The starting design is a helical minibinder of 93 residues that lies against a largely helical, positively charged surface of an AraC family transcriptional regulator from Shewanella.

Target sequence: MQSIAYAQDKCIDSQLLAASIVVMFEHRGLNVDRLLKGTGIFKQDLQLIEHMISPLQLMSLIDNAMALWPGNDLAFLLGQQWLPLQSGALTNGLFCCNSLTQMQRFWHKYHWSSQPWLQGWHWRTKQMQHLLLQLDIGAQRQQRFFTELALSSLVSTYKRLTHRVWQGHFALPYAEPKLLDQYYKYLGHDLSFNQPICVISYNASTRHEPLELANSQGLKLARQQVSQQRQAAKHQIGLPAYIRLLLTRPKTRCYTLPQVAERLGLSSATLKRRLKAYDISFQQLQDEANMQHAIFLLAVSGESNLTIAKQLHFADSNNFRRSFKRWTGQLPSQFKYWLSHAN

Starting binder sequence: MSYFDELDKLFETADVDNGSEEDKERFRKLVAELSDEDKEALKKVVKAYLEQGYMDANEAQAPLYDRYSDNDLDILVDFVIDQGEEALVKAAE

The two are predicted to dock like this:
Amino acid sequence: MQSIAYAQDKCIDSQLLAASIVVMFEHRGLNVDRLLKGTGIFKQDLQLIEHMISPLQLMSLIDNAMALWPGNDLAFLLGQQWLPLQSGALTNGLFCCNSLTQMQRFWHKYHWSSQPWLQGWHWRTKQMQHLLLQLDIGAQRQQRFFTELALSSLVSTYKRLTHRVWQGHFALPYAEPKLLDQYYKYLGHDLSFNQPICVISYNASTRHEPLELANSQGLKLARQQVSQQRQAAKHQIGLPAYIRLLLTRPKTRCYTLPQVAERLGLSSATLKRRLKAYDISFQQLQDEANMQHAIFLLAVSGESNLTIAKQLHFADSNNFRRSFKRWTGQLPSQFKYWLSHAN
Amino acid sequence: MSYFDELDKLFETADVDNGSEEDKERFRKLVAELSDEDKEALKKVVKAYLEQGYMDANEAQAPLYDRYSDNDLDILVDFVIDQGEEALVKAAE
């Protein structure tokens, strides 16, 4: 039985993001005591190699950091240095990959052990590769911070491994900020705001570009380390990630909240409360899984709206079309066109 | 050399480098009981994962869901995917 991490469980290595935020505040001469106030995180504990914090502690720290940081660039600055400065087995493996395709597969399998807040889903047309980003931690108040962090890390890592400028589109799930100077500096100009989902889109040929630090032996060793770390961990998966796992599999895809609660040995009310502590609802996870399945059926399997509506248990194709537009911002026909022409 | 050849070898030997000793032992027992139908289903899972995508690999597992527990299926899928990935890495050397 997998050990599930709830929002209060100490399951996140403090050396990864939390320590980096503290160091950034120290370097700028900002008050670390105010940064840590109310978080339950103590600066002296961040010196301990195996110190863990909870999702709640991390979200509180980020709230404080966003309130206290004097500019609009904290997440971008952290992202520029975040992956290269993380010396864990996940990061080592990512840099040893021979292509973006291999890197995405490795990250998708092991990301929870080092980056439990972020999950990604891929789909591809002949011309375009798309990555949907989803947040398991900080999906509400910290959404902008984690999105900026992830995208800055992607662009920085791509440049480091290929010596090329990132050429892709970012669809962003929040309002356009007043100042776009940091977005232009770190992400480029190919941006859309006010989208219902976060999607990275780039030319499909990019996924096969050779990566400078490719090292098959290094990747093999990193896999061993990440696998051993996951097996030794007190908590092996977070609650939102576990539910996404169930809802993406055909066997358990149709599970309701009461059925998932029963599987976990919880009441429905307790499961709702545990998800609320992550700022996530079961309905949100179910909608996202339905959206992912719909995109697969539409773009990969080539199914008609009628067939998709039946498979996803909609009353008719018009109800499916409305839900699909709500999920993605586009009608199914518009979405298929966009996948082929994302210029 | 196709990674399918490496998967056939894996199904015959159950030799794996990575994983806990407990998972390796369970994998050996599971492989010994795989039908030819199950071996072909696992090859389709690996193909989907390497050549298509994560959702494709999830859909490819469906024929195995009723025959294996979630933990046993995770063990089978993890080891066969790792073998397929390792075969691709070797071919690129």

Acidic side chains along the binder's fifth helix pair with target lysines and arginines, while its fourth helix rests against target His108, Trp121 and Phe296. All structures and binding changes described here are computed predictions, not experimental observations. Each candidate alters the template, the best binder so far, and is compared with it.

## Candidate 1

In p.Asp78Glu/p.Asp82Tyr/p.Val89Ser, both original aspartates form salt bridges with target Lys109, and the valine rests on target Ser216. The candidate is predicted to bind more weakly. It has no reliable modelled placement, so disrupted pairing with the lysine is only a possible cause.

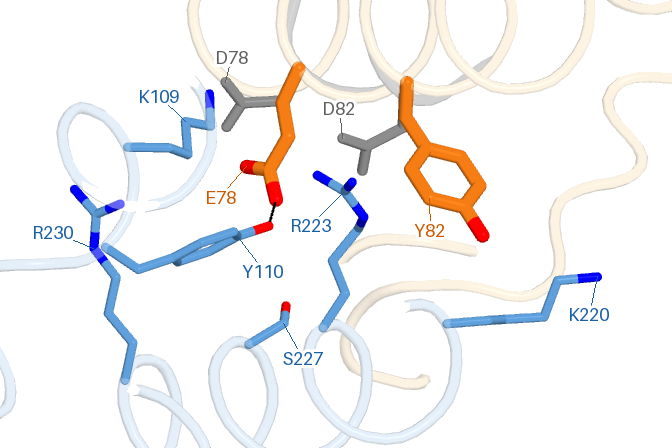
Changes p.Asp78Glu/p.Asp82Tyr near target Lys109 and Arg223, with old side chains gray, new ones orange and target residues blue. Only one of the repeated predictions is pictured each time, with dashes for its possible hydrogen bonds; the text counts only contacts that most of the models share.

## Candidate 2

The change p.Glu85Gln replaces a glutamate that hydrogen-bonds to target Gln102, pairs with target Arg105 and lies against target Arg223. It is expected to reduce affinity greatly. The new contacts are uncertain, but because glutamine keeps nearly the same shape, the lost negative charge probably matters.

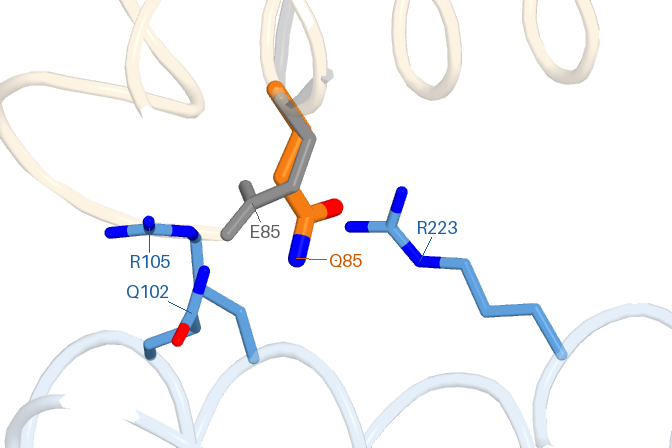
Change p.Glu85Gln, overlaid on the template's pose, with target Gln102, Arg105 and Arg223.

## Candidate 3

Before p.Leu50Lys/p.Tyr65Trp/p.Ala92Ser, the leucine contacts target Arg105, the tyrosine lies on target Pro250 and Lys251, and the alanine grazes target Asn98. This candidate comes out far behind in the prediction. No dependable arrangement emerges, although a lysine beside the target arginine could be repelled.

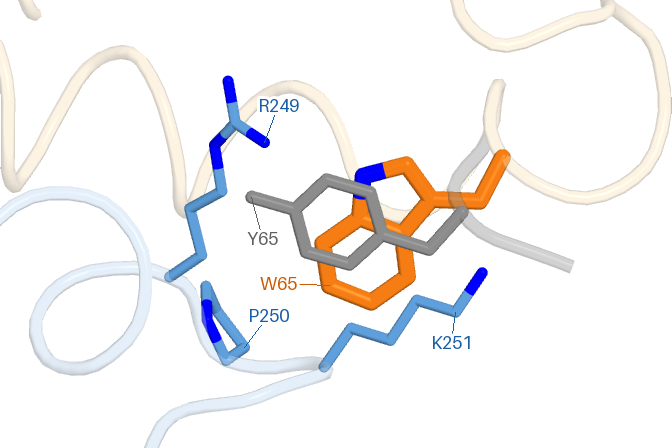
Change p.Tyr65Trp, overlaid on the template's pose, with target Arg249, Pro250 and Lys251.

## Candidate 4

With p.Glu85Ile, a branched hydrocarbon replaces the acid that meets target Gln102, Arg105 and Arg223. The change is predicted to be very harmful. The binder's position is unresolved, but isoleucine, like glutamine, cannot form a salt bridge, which again suggests a need for charge.

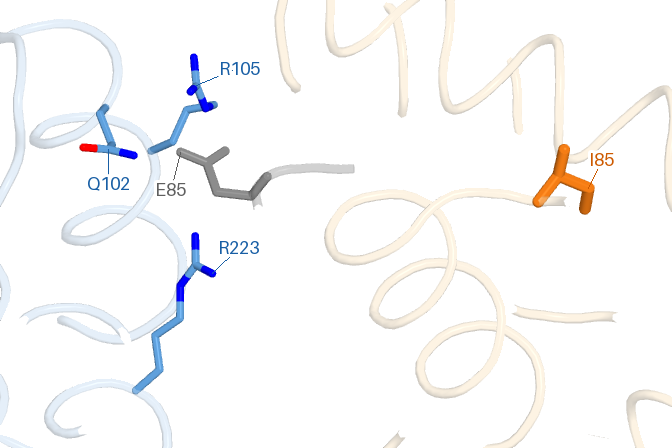
Change p.Glu85Ile, superimposed on the template's pose, beside target Gln102, Arg105 and Arg223.

## Candidate 5

The set p.Ser20Tyr/p.Tyr68Ile/p.Val89Gln alters two loop residues that brush target Gln231 and Lys251, respectively, and the valine on target Ser216. Much weaker binding is predicted. Without a trustworthy model of the complex, the loss cannot be traced to any one change.

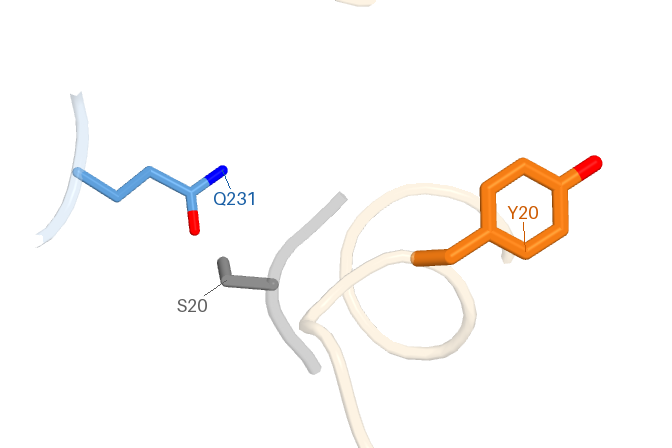
Change p.Ser20Tyr, overlaid on the template's pose, with target Gln231.

## Candidate 6

In p.Asn58Arg/p.Tyr65Gly, the outgoing asparagine lightly touches target Trp121, Thr248 and Pro250, and the tyrosine covers target Pro250 and Lys251. The pair falls far behind in the prediction. The binder cannot be placed with confidence, so contacts offer no explanation.

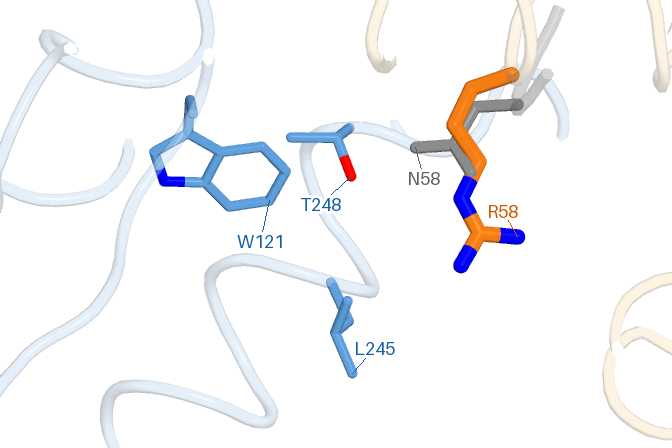
Change p.Asn58Arg with target Trp121, Leu245 and Thr248.

## Candidate 7

The changes p.Glu51Arg/p.Gln52Tyr/p.Asp74Trp replace two residues with backbone hydrogen bonds to target Arg124 and an aspartate paired with target Arg249. Together they are expected to reduce affinity. The resulting geometry is uncertain, but giving up two acids plausibly suits this basic surface poorly.

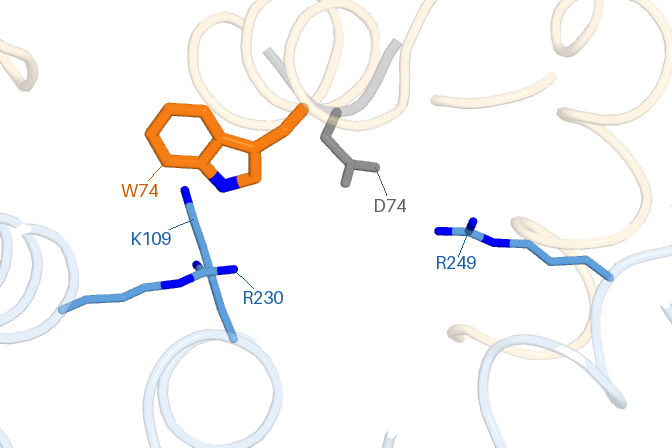
Change p.Asp74Trp with target Lys109, Arg230 and Arg249.

## Candidate 8

The change p.Tyr68Asp affects a loop tyrosine that only skims target Lys251. The candidate is predicted to bind much more weakly. It adopts no convincing pose, and so slight an original contact does not explain the loss.

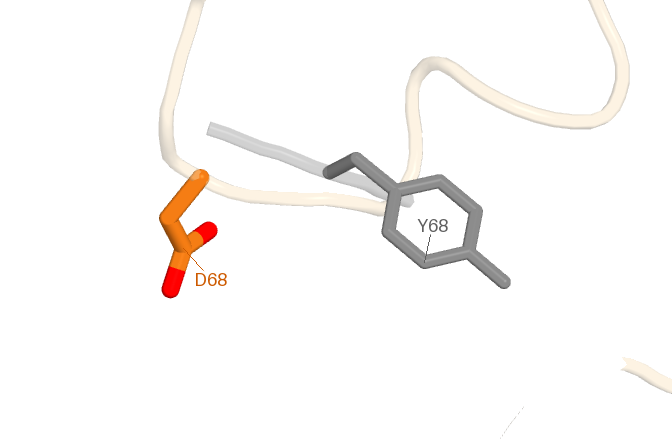
Change p.Tyr68Asp, overlaid on the template's pose, with no target residue near enough to draw.

## Candidate 9

In p.Tyr49Trp/p.Asp56Ala, the original tyrosine lies against target Arg105 and the aspartate against target Phe296. The candidate is predicted to bind more tightly and becomes the template.

Binder Trp49 keeps the arginine contact and reaches target His122, and both it and binder Leu50 gain backbone hydrogen bonds to target Arg124. Binder Ala56 stays on the phenylalanine. The larger ring may seat the third helix better, and a methyl group may suit an aromatic neighbour better than a carboxylate, but neither effect is isolated.

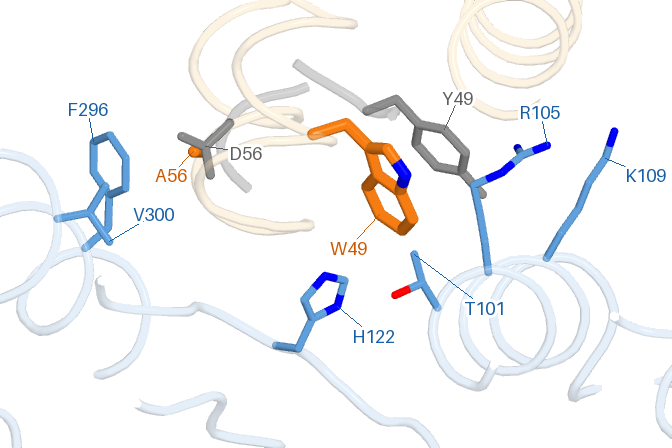
Changes p.Tyr49Trp/p.Asp56Ala with target Arg105, His122 and Phe296.

## Candidate 10

The change p.Glu86Leu removes a glutamate that, in this template, just grazes target Arg223. It is predicted to be helpful and is carried forward. The leucine scarcely meets target Gln102, but binder Trp49 gains a backbone hydrogen bond to target His122, and binder Glu59 settles against target Pro250. The benefit may therefore be indirect.

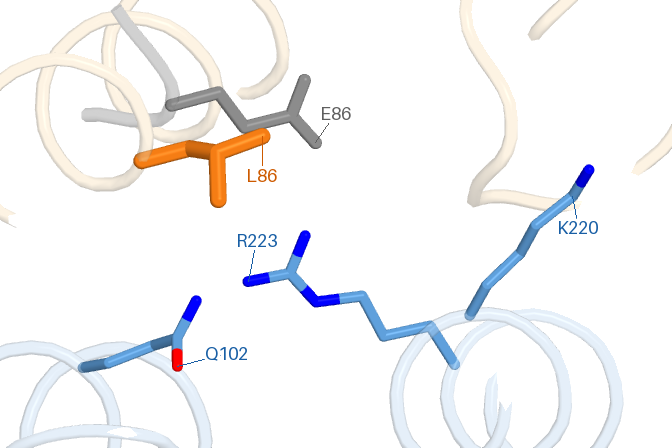
Change p.Glu86Leu with target Gln102, Lys220 and Arg223.

## Candidate 11

With p.Asp17Glu, a loop acid that lies against target Lys220 in a salt bridge grows by one methylene group. The candidate comes out behind in the prediction. Glutamate loses the bridge and retains only a glancing contact, suggesting that length matters as well as charge.

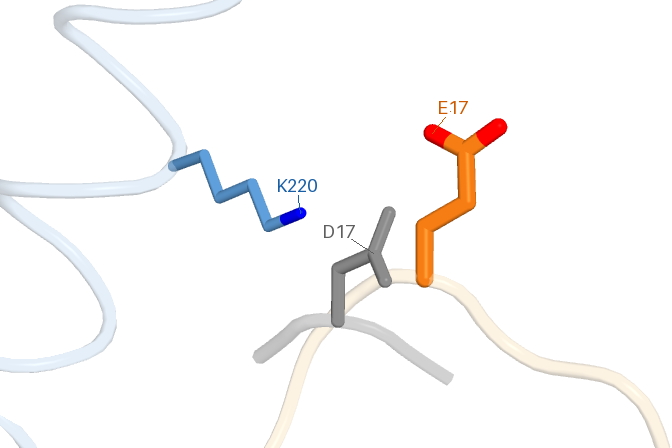
Change p.Asp17Glu beside target Lys220.

## Candidate 12

Before p.Gly53Ser/p.Met55Asn/p.Glu85Tyr, the glycine brushes target His122, and the methionine rests on target Thr248, Gln292 and His293. The glutamate now contacts target Arg105 and pairs with target Arg124. The combination is expected to reduce affinity sharply.

Serine meets target Trp123, asparagine target Gln292 and Phe296, and tyrosine target Thr101. The binder shifts, and its Trp49 and Leu50 lose their backbone bonds to target Arg124. Removing the acid probably contributes, as in candidates 2 and 4.

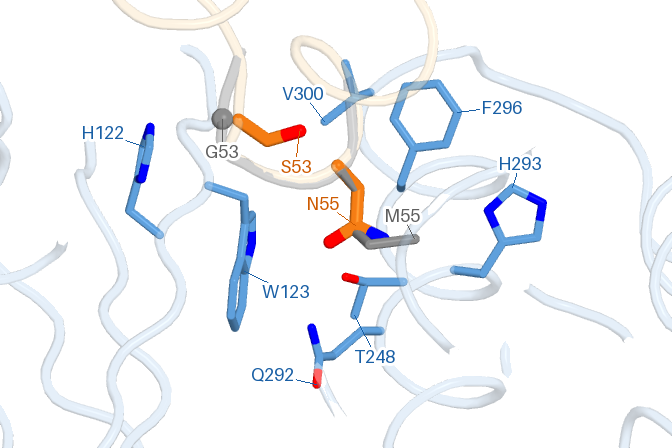
Changes p.Gly53Ser/p.Met55Asn with target His122, Trp123, Gln292 and Phe296.

## Candidate 13

The set p.Asn58Arg/p.Tyr65Gly/p.Leu86Glu replaces an asparagine now hydrogen-bonded to the backbone of target Thr248, the tyrosine on target Pro250 and Lys251, and the leucine skimming target Gln102. It comes out ahead in the prediction and becomes the template.

Binder Arg58 hydrogen-bonds to target Thr248 and the backbone of target Leu245, and lies against target Arg249 despite their like charges. The glycine hardly reaches target Lys251, binder Ala62 gains contact with target Pro250, and the restored glutamate has no steady partner. The arginine's reach may explain the gain. Yet the same changes at 58 and 65 fare badly in candidate 6, so their value appears to depend on binder Trp49, Ala56 or both.

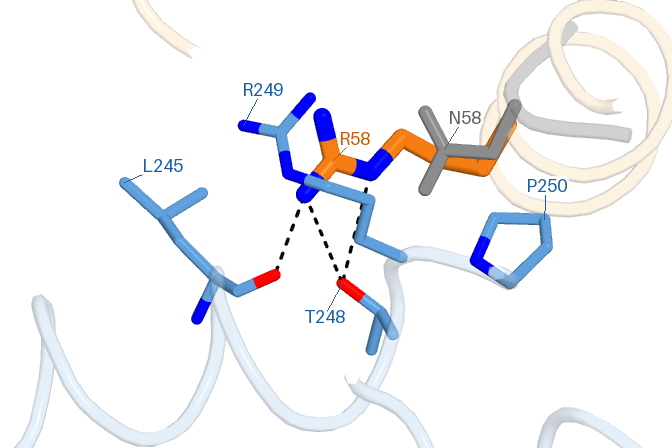
Change p.Asn58Arg with target Leu245, Thr248, Arg249 and Pro250.

## Candidate 14

The change p.Gly65Lys adds a long, basic side chain where glycine grazes target Lys251. It is predicted to be very harmful. The new lysine finds no stable contact, binder Trp49 loses its packing against target His108 and its backbone bond to target His122, and binder Glu22 loses a hydrogen bond to target Gln231. Repulsion between the lysines may unsettle the interface.

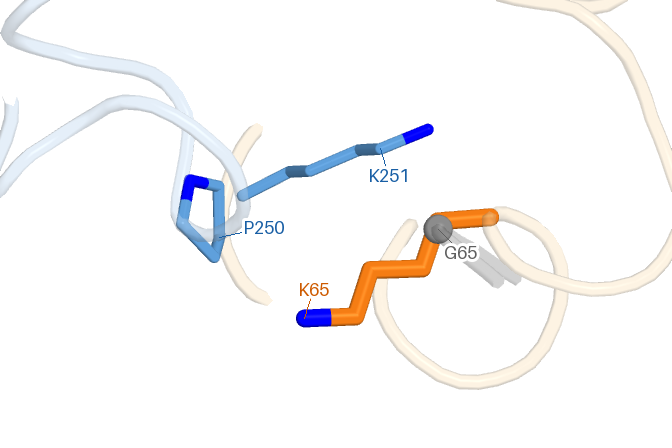
Change p.Gly65Lys with target Pro250 and Lys251.

## Candidate 15

In p.Gly53Thr/p.Asp78Arg, the original glycine lightly touches target His122 and Arg124. The aspartate holds target Arg105 through a salt bridge and a backbone hydrogen bond, and also contacts target Lys109. The candidate is predicted to bind far more weakly.

Threonine makes only glancing contacts, arginine merely brushes target Tyr110, and the binder shifts, drawing its Trp49 off target His122. Charge reversal beside basic target residues is a likely contributor.

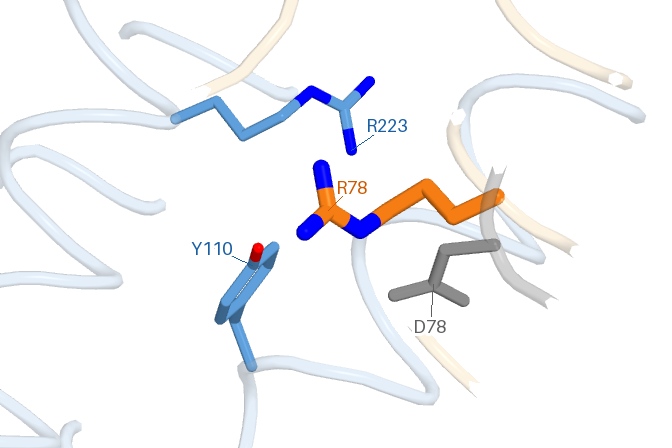
Change p.Asp78Arg, with the template overlaid on the new pose, near target Tyr110 and Arg223.

## Candidate 16

The change p.Asp78Tyr alone replaces that same partner of target Arg105 and Lys109. A large reduction in affinity is expected. Tyrosine keeps the lysine contact and hydrogen-bonds to target Tyr110, but no longer holds the arginine. Binder Trp49 loosens its contacts, and binder Asp70 loses its bridge to target Arg249. A neutral hydrogen bond apparently cannot replace the compact aspartate's charge pairing.

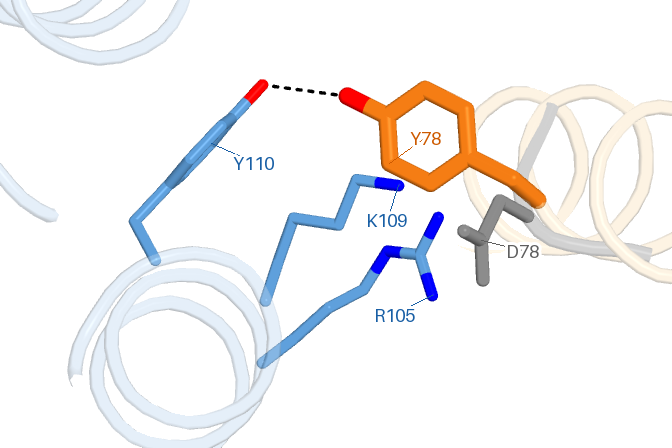
Change p.Asp78Tyr with target Arg105, Lys109 and Tyr110.

## Candidate 17

Before p.Trp49Leu/p.Gly65Glu/p.Asp82Trp, the tryptophan lies against target Arg105, His108 and His122, with backbone bonds to target His122 and Arg124. The glycine skims target Lys251, and the aspartate bridges target Arg105 and Lys109. The prediction puts this candidate far behind.

Leucine retains only the bond to target Arg124. Glutamate hydrogen-bonds to the backbone of target Lys251, and the new tryptophan spreads over target Gln102, Arg105, Leu219 and Arg223. These gains seem not to offset the lost ring contacts and salt bridges.

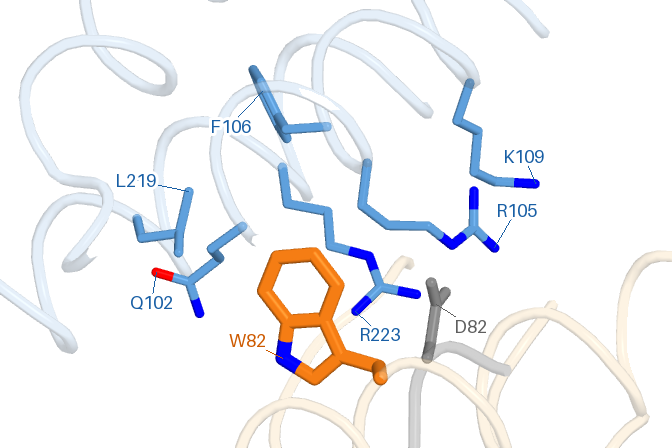
Change p.Asp82Trp with target Gln102, Arg105, Lys109, Leu219 and Arg223.

## What the predictions favor

Candidate 13 is the best design overall and is predicted to bind far more tightly than the start. Its net changes are p.Tyr49Trp/p.Asp56Ala/p.Asn58Arg/p.Tyr65Gly.

Final binder sequence: MSYFDELDKLFETADVDNGSEEDKERFRKLVAELSDEDKEALKKVVKAWLEQGYMAAREAQAPLGDRYSDNDLDILVDFVIDQGEEALVKAAE

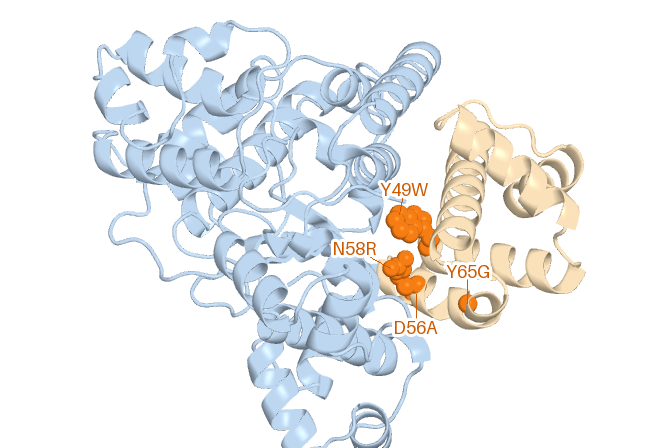
The final complex, with the target pale blue, the binder pale orange and side chains that differ from the start as orange spheres.

The predictions favor acids facing the target's basic residues. Binder Asp78 and Asp82 engage target Arg105 and Lys109, binder Asp70 and Asp74 pair with target Arg249, and binder Asp17 pairs with target Lys220. At binder position 85, glutamate is preferred to the neutral residues tried.

They also favor tryptophan at binder position 49, where backbone hydrogen bonds secure the target strand bearing His122 and Arg124, together with a small, nonpolar residue at binder position 56 against target Phe296. In that setting, binder Arg58 and Gly65 are favored in combination.

The models argue against lysine at binder position 65, a longer acid at 17, and bulky replacements for the interface acids of the fifth helix, even when those replacements make new contacts.